Mutating a minibinder against a YbjN domain-containing protein

The starting design is a 65-residue minibinder, an extended N-terminal loop followed by two helices, lying mostly across the strands of a YbjN domain-containing protein from Myxococcia. All structures here, and all verdicts on binding, are computed rather than measured.

Target sequence: MPTWTDIRDHARSSYKLAEEHEHGFKVVFEYPGGRLQAVIVTHYHAMGRAWVDFSSACCRVGRLEPTAALQQSFNLAVGSLCLDGDVYVVRHTVLLNEFQLADLELFMHAVARAADQIEQALPMYEPASEPALDAEEELA

Starting design: GPRQVVLSDFDARPLTAAFRRYQKAFDEGAPEDVRLAAYLDFRAALRDWDVFSFDLLQREARKRR

Backbone model:
Amino acid sequence: MPTWTDIRDHARSSYKLAEEHEHGFKVVFEYPGGRLQAVIVTHYHAMGRAWVDFSSACCRVGRLEPTAALQQSFNLAVGSLCLDGDVYVVRHTVLLNEFQLADLELFMHAVARAADQIEQALPMYEPASEPALDAEEELA
Amino acid sequence: GPRQVVLSDFDARPLTAAFRRYQKAFDEGAPEDVRLAAYLDFRAALRDWDVFSFDLLQREARKRR
Repeated sequence: MPTWTDIRDHARSSYKLAEEHEHGFKVVFEYPGGRLQAVIVTHYHAMGRAWVDFSSACCRVGRLEPTAALQQSFNLAVGSLCLDGDVYVVRHTVLLNEFQLADLELFMHAVARAADQIEQALPMYEPASEPALDAEEELA
Repeated sequence: GPRQVVLSDFDARPLTAAFRRYQKAFDEGAPEDVRLAAYLDFRAALRDWDVFSFDLLQREARKRR
């Protein structure tokens, strides 16, 4: 069972830490096409237990309707889409005493990839339009 | 897979202070309302870190395209 120090040391050996502080650290990934995605990993005590928290910001409120956000959150295998102030965040929290060091990579990549994919699926700007009535094979 | 990058630091002094106040309140067994308030201050400071990071990455992504 790792301590927070063990997790931080593993992260230092496995990743380039963009930031490191007493409460946690940040890693920034660059995906193809120049997209950047940060993951913040924090630790804290609550409810008599120690926790490790993974978060990755996705998009501002206004880019994603809240009902749609809840529906997308339901489809995530790891993490949940939360609204933290005016920013949607993919967040995943685990008990420290159930944590394995291999879980660090798993959860970091899971929340970062989910946040990136949700942001990529957002329309940049989409004026209201009615569906075309013709059901012809335009996609074929 | 994705490449890792290193970008400018966030001024984390308020976040570190909020973290320490929360941990102290928890460790000392402060009343529930005090612990909750300290936790929410810590979460607000984490939000500032998330927002800073998101905004920075949006600007840096434009530079790299």

In the binder's loop, Arg3 and Val5 pair backbone to backbone with target Glu30 and Val28. Helix 1 runs past target His21, Glu22, His23 and His45. Helix 2 sets Phe42, Leu46, Trp49, Phe54 and Leu57 against the strands, flanked by salt bridges.

When Y22Q/F26A goes into the binder, predicted affinity holds. Gln22 keeps the tyrosine's hydrogen bond to the backbone of target His45, while Ala26 still touches His45 but gives up target Ala46 and Gly48. Binder Tyr39 now reaches Ala46, which may compensate. The starting design remains the running best.

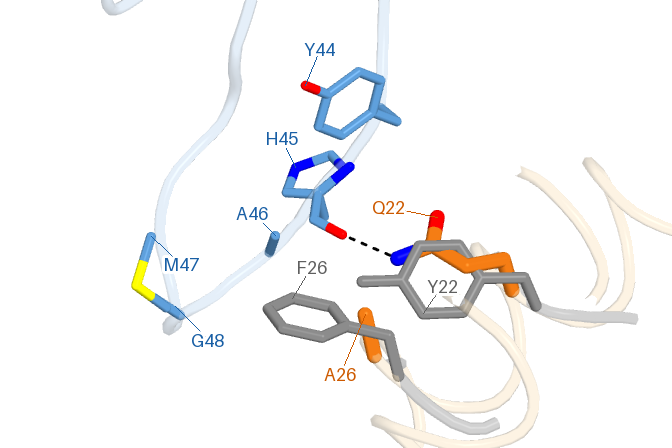
Y22Q/F26A beside target Tyr44 through Gly48, with old side chains in gray, new ones in orange and target residues in blue. Only one of the repeated predictions is pictured each time, with dashes for its possible hydrogen bonds; only those that persist from model to model count as bonds in the text.

For F19Y/A61T, the computed call is no difference. Tyr19 rests on target Glu22 and His23 as the phenylalanine does. Ala61 only grazes target Leu36, and Thr61 extends that faint contact to Gly34 and Arg35. Neither mutation is kept.

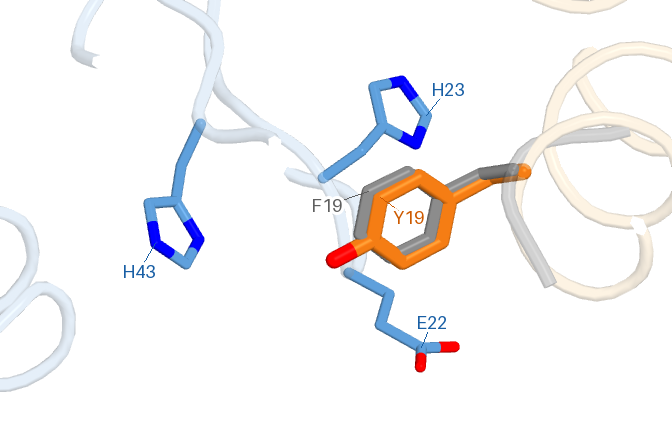
F19Y beside target Glu22, His23 and His43.

With F54W/R64Y against the running best, the predicted advantage goes to the running best. There, Phe54 lies on target Ala57, Cys58 and Cys59, and Arg64 forms a salt bridge with target Glu30 and touches Leu36. The variant cannot be placed reliably, so its contacts are unknown, and neither mutation can be blamed alone.

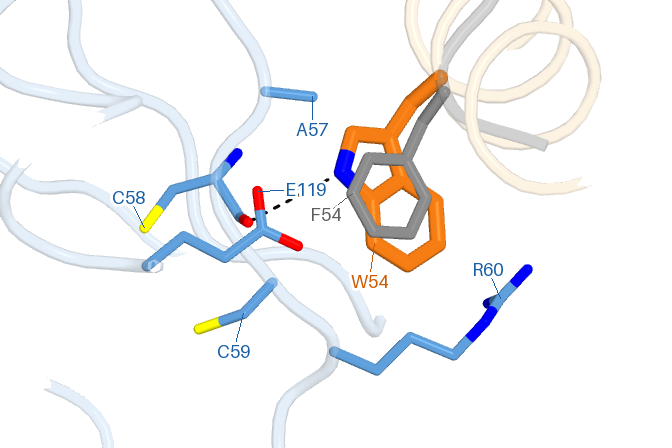
F54W with target Ala57 through Arg60 and Glu119.

For the binder carrying F19W, modelled association is favored over the running best. Trp19 retains target Glu22 and His23 and also reaches His43, hydrogen bonding to its backbone. Binder Thr16 gains a hydrogen bond to target His23. The larger indole and its NH plausibly reach a site that phenylalanine and tyrosine miss. F19W is carried forward.

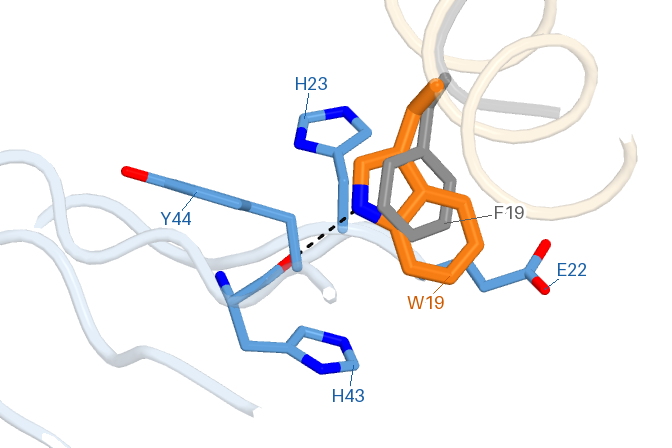
F19W among target Glu22, His23, His43 and Tyr44.

Putting Q58H into the binder leaves predicted affinity about level. On helix 2, histidine takes over the glutamine's hydrogen bond to target Glu119, apparently one adequate donor replacing another. Gln58 stays.

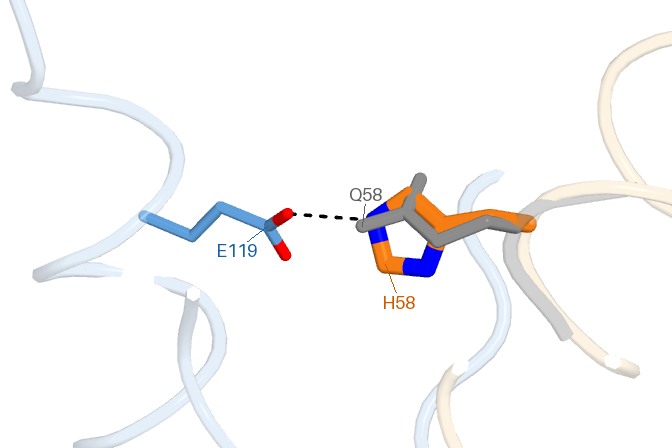
Q58H opposite target Glu119.

For L57A, the computed call is better. Leu57 on helix 2 contacts target Val28, Leu36, Gln37 and Ala38, whereas alanine meets only Leu36. The contacts do not explain the gain, though the leucine may be crowded here. L57A joins the running best.

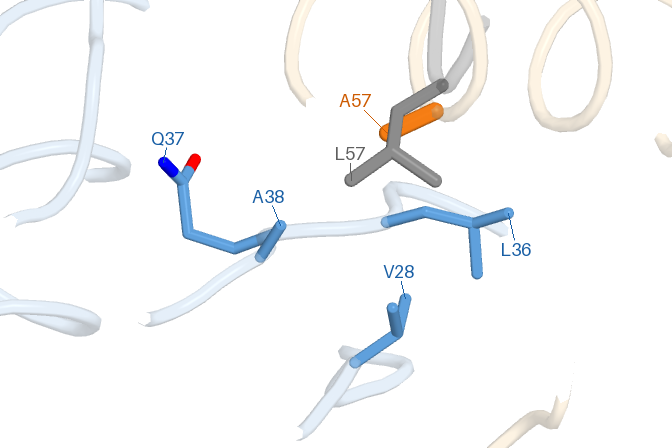
L57A over target Val28, Leu36, Gln37 and Ala38.

F26T against the running best is a predicted tie. Threonine on helix 1 keeps the contact with target His45 and loses Gly48. As with the earlier alanine, the ring seems dispensable, but the mutation is not kept.

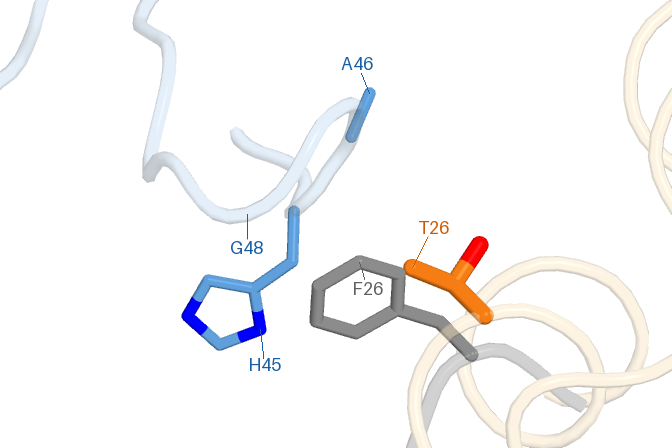
F26T near target His45, Ala46 and Gly48.

With F42I, association is predicted to be disfavored relative to the running best. Phe42 rests on target Thr42 and Tyr44, while isoleucine finds no lasting partner. Hydrogen bonds from binder Thr16 and Gln23 also disappear, so the ring may both reach the strand and help position helix 1.

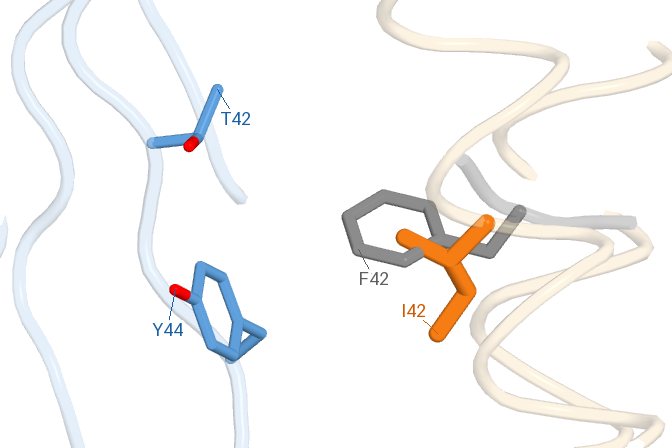
F42I beside target Thr42 and Tyr44.

When Q23Y goes into the binder, predicted affinity falls. Gln23 hydrogen bonds to both the backbone and side chain of target His45. Tyrosine leans on Tyr44 and His45 but keeps only the side-chain bond, and binder Thr16, Trp19 and Trp49 lose contacts with target His23 or His43. Its bulk may unsettle this patch.

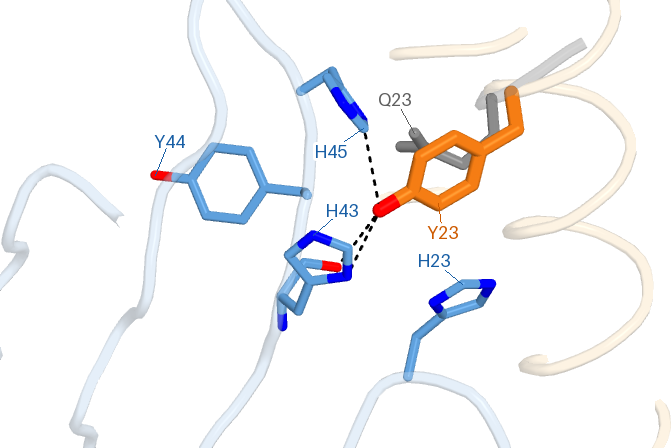
Q23Y with target His23, His43, Tyr44 and His45.

For R3I/W49T, the computed call is far worse. Arg3 holds target Glu30 through backbone pairing and a salt bridge. Trp49 hydrogen bonds to target Glu19 and nestles among His21, His23, Phe25 and Ile40. The variant has no trustworthy placement. Removing such a well-surrounded ring is a plausible cause, but the two mutations are not separated.

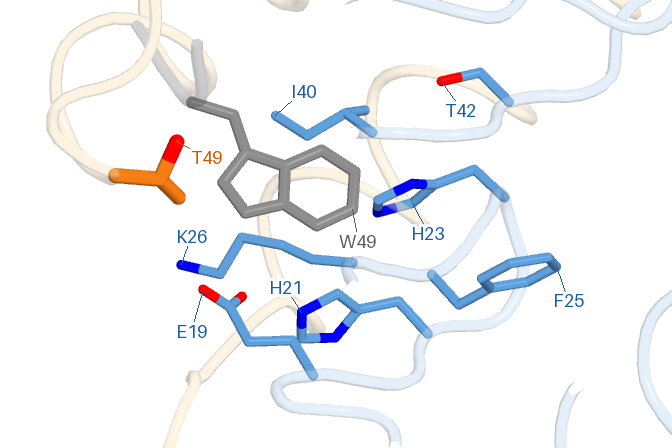
W49T, with the variant laid onto the earlier design's pose, among target Glu19, His21, His23, Phe25 and Ile40.

With Y22N/D50I against the running best, the predicted advantage goes to the variant. Asn22 preserves the hydrogen bond to the backbone of target His45. Asp50 touches target Ile40 and hydrogen bonds to Ser55, but lies near the like charge of Asp84. Ile50 sits against Ile40 and Ser55 without that charge. Relief of repulsion could explain the gain, although neither mutation is tested alone. Both are carried forward.

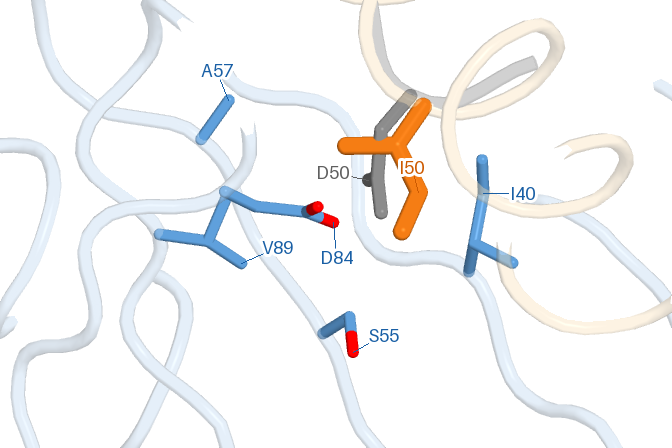
D50I among target Ile40, Ser55, Ala57, Asp84 and Val89.

For the binder carrying A12T, modelled association is on par with the running best. Either side chain on helix 1 touches target His21, and the hydroxyl finds no new partner. Ala12 stays.

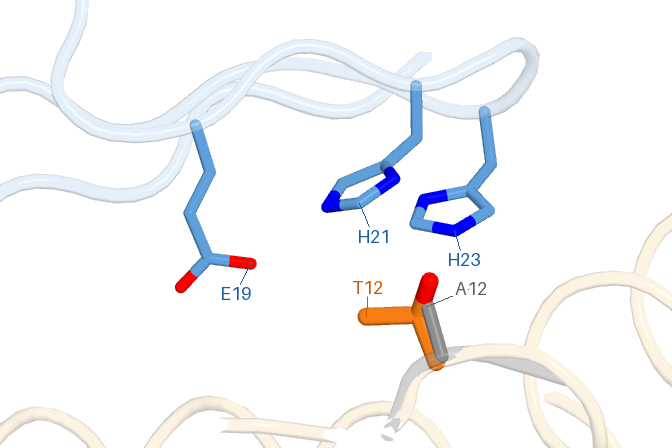
A12T near target Glu19, His21 and His23.

Putting F52W into the binder raises predicted affinity. Phe52 on helix 2 has no persistent target contact, and tryptophan only brushes target Glu19 and Lys26. Changes elsewhere are mixed: binder Val5 gains target Leu36, while binder Leu7 loses a hydrogen bond to target Lys26. The contacts offer no clear reason for the gain. F52W is kept.

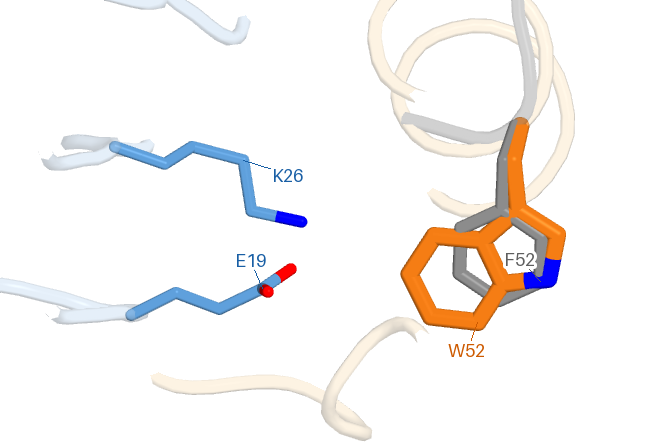
F52W beside target Glu19 and Lys26.

For Q4L, the computed call is worse. Gln4 lies along target Tyr15, Val27 and Phe29 and hydrogen bonds with Lys16, whereas leucine merely skims Ala18. Binder Pro2 loses contacts too, and Arg3 no longer pairs with the backbone of target Glu30. The amide probably helps pin the loop in place.

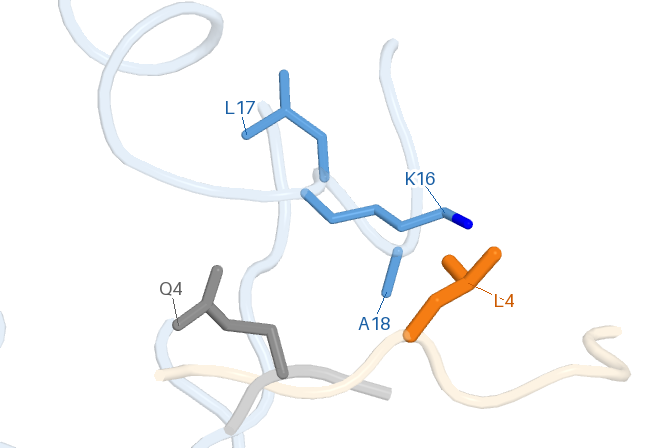
Q4L, with the old binder laid onto the new pose, beside target Lys16, Leu17 and Ala18.

F26H against the running best is a tie in predicted binding. Histidine meets target His45 and Gly48 just as phenylalanine does, again suggesting a tolerant position. Phe26 stays.

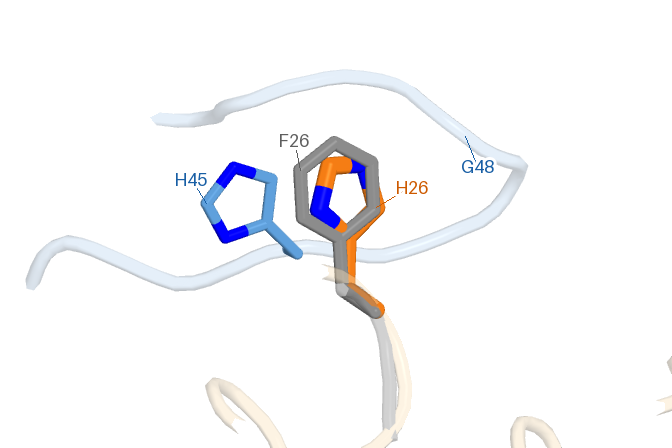
F26H next to target His45 and Gly48.

With R43E, computed association is disfavored relative to the running best. Arg43 on helix 2 forms salt bridges with target Asp53 and Asp84, despite nearby Arg91. Glutamate pairs with Arg91 instead, but forfeits those bridges and faces the negative charge of Asp53. The acidic residues appear to dominate this patch.

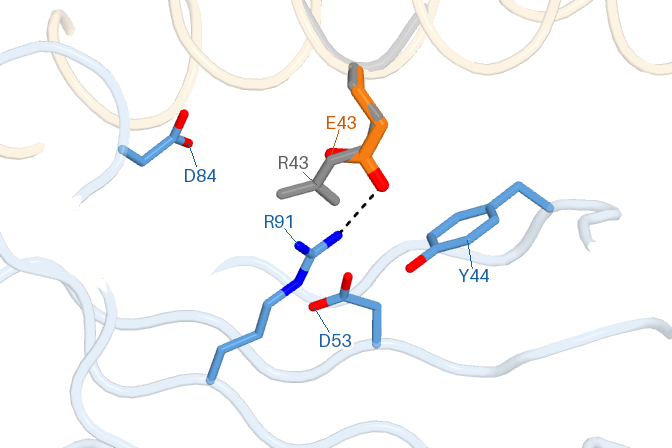
R43E among target Tyr44, Asp53, Asp84 and Arg91.

When A61W goes into the binder, predicted affinity holds. Near the end of helix 2, alanine touches target Leu36, while tryptophan lies on Gly34 and Arg35 and hydrogen bonds to the backbone of Gly33. Given the earlier tie involving threonine, contacts at this edge seem to count for little. Ala61 stays.

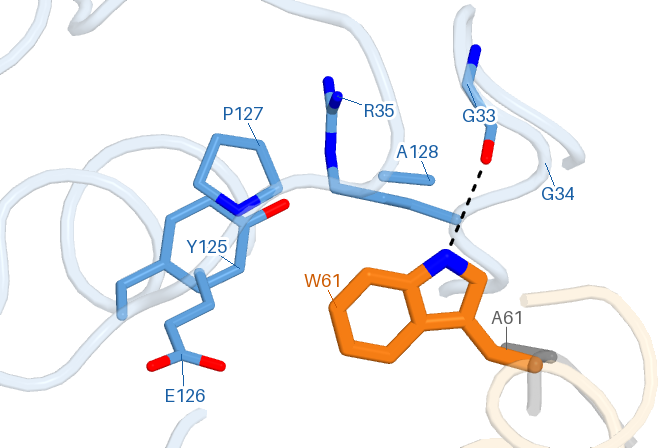
A61W with target Gly33 through Arg35 and Tyr125 through Ala128.

The best design overall carries F19W/Y22N/D50I/F52W/L57A. It ranks far above the start in predicted binding, and its interface is modelled with confidence.

Final design: GPRQVVLSDFDARPLTAAWRRNQKAFDEGAPEDVRLAAYLDFRAALRDWIVWSFDLAQREARKRR

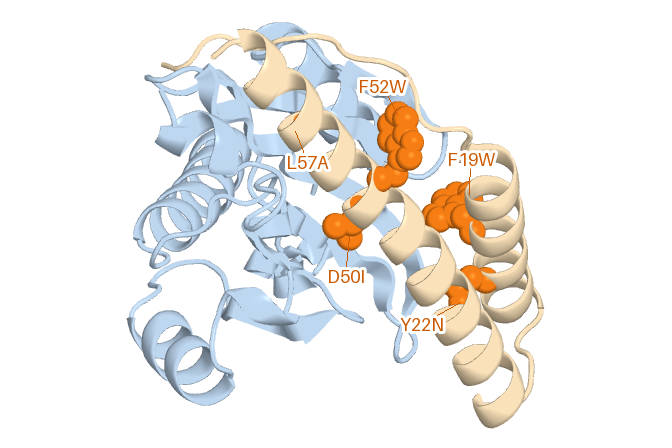
The final complex, target in pale blue and binder in pale orange, with side chains that differ from the start as orange spheres.

The predictions favor a binder that engages this target with its loop and both helices. In the loop, Arg3 and Val5 supply backbone pairing, and position 4 prefers a hydrogen-bonding glutamine to leucine. On helix 1, they favor tryptophan at 19, reaching target His43, and glutamine rather than tyrosine at 23, facing target His45.

On helix 2, they favor an aromatic ring at 42, a positive charge at 43 toward target Asp53 and Asp84, tryptophan at 52 and a small side chain at 57, the last two for unclear reasons. Paired mutations give less direct support to a nonpolar residue at 50 together with Asn22, and to retaining Trp49, Phe54, Arg3 and Arg64. Binder positions 12, 26, 58 and 61 tolerate the substitutions tried.

The changes to avoid, by these predictions, are removing the amide at 4, adding bulk at 23, losing the ring at 42, reversing the charge at 43, and the pairs F54W/R64Y and, above all, R3I/W49T.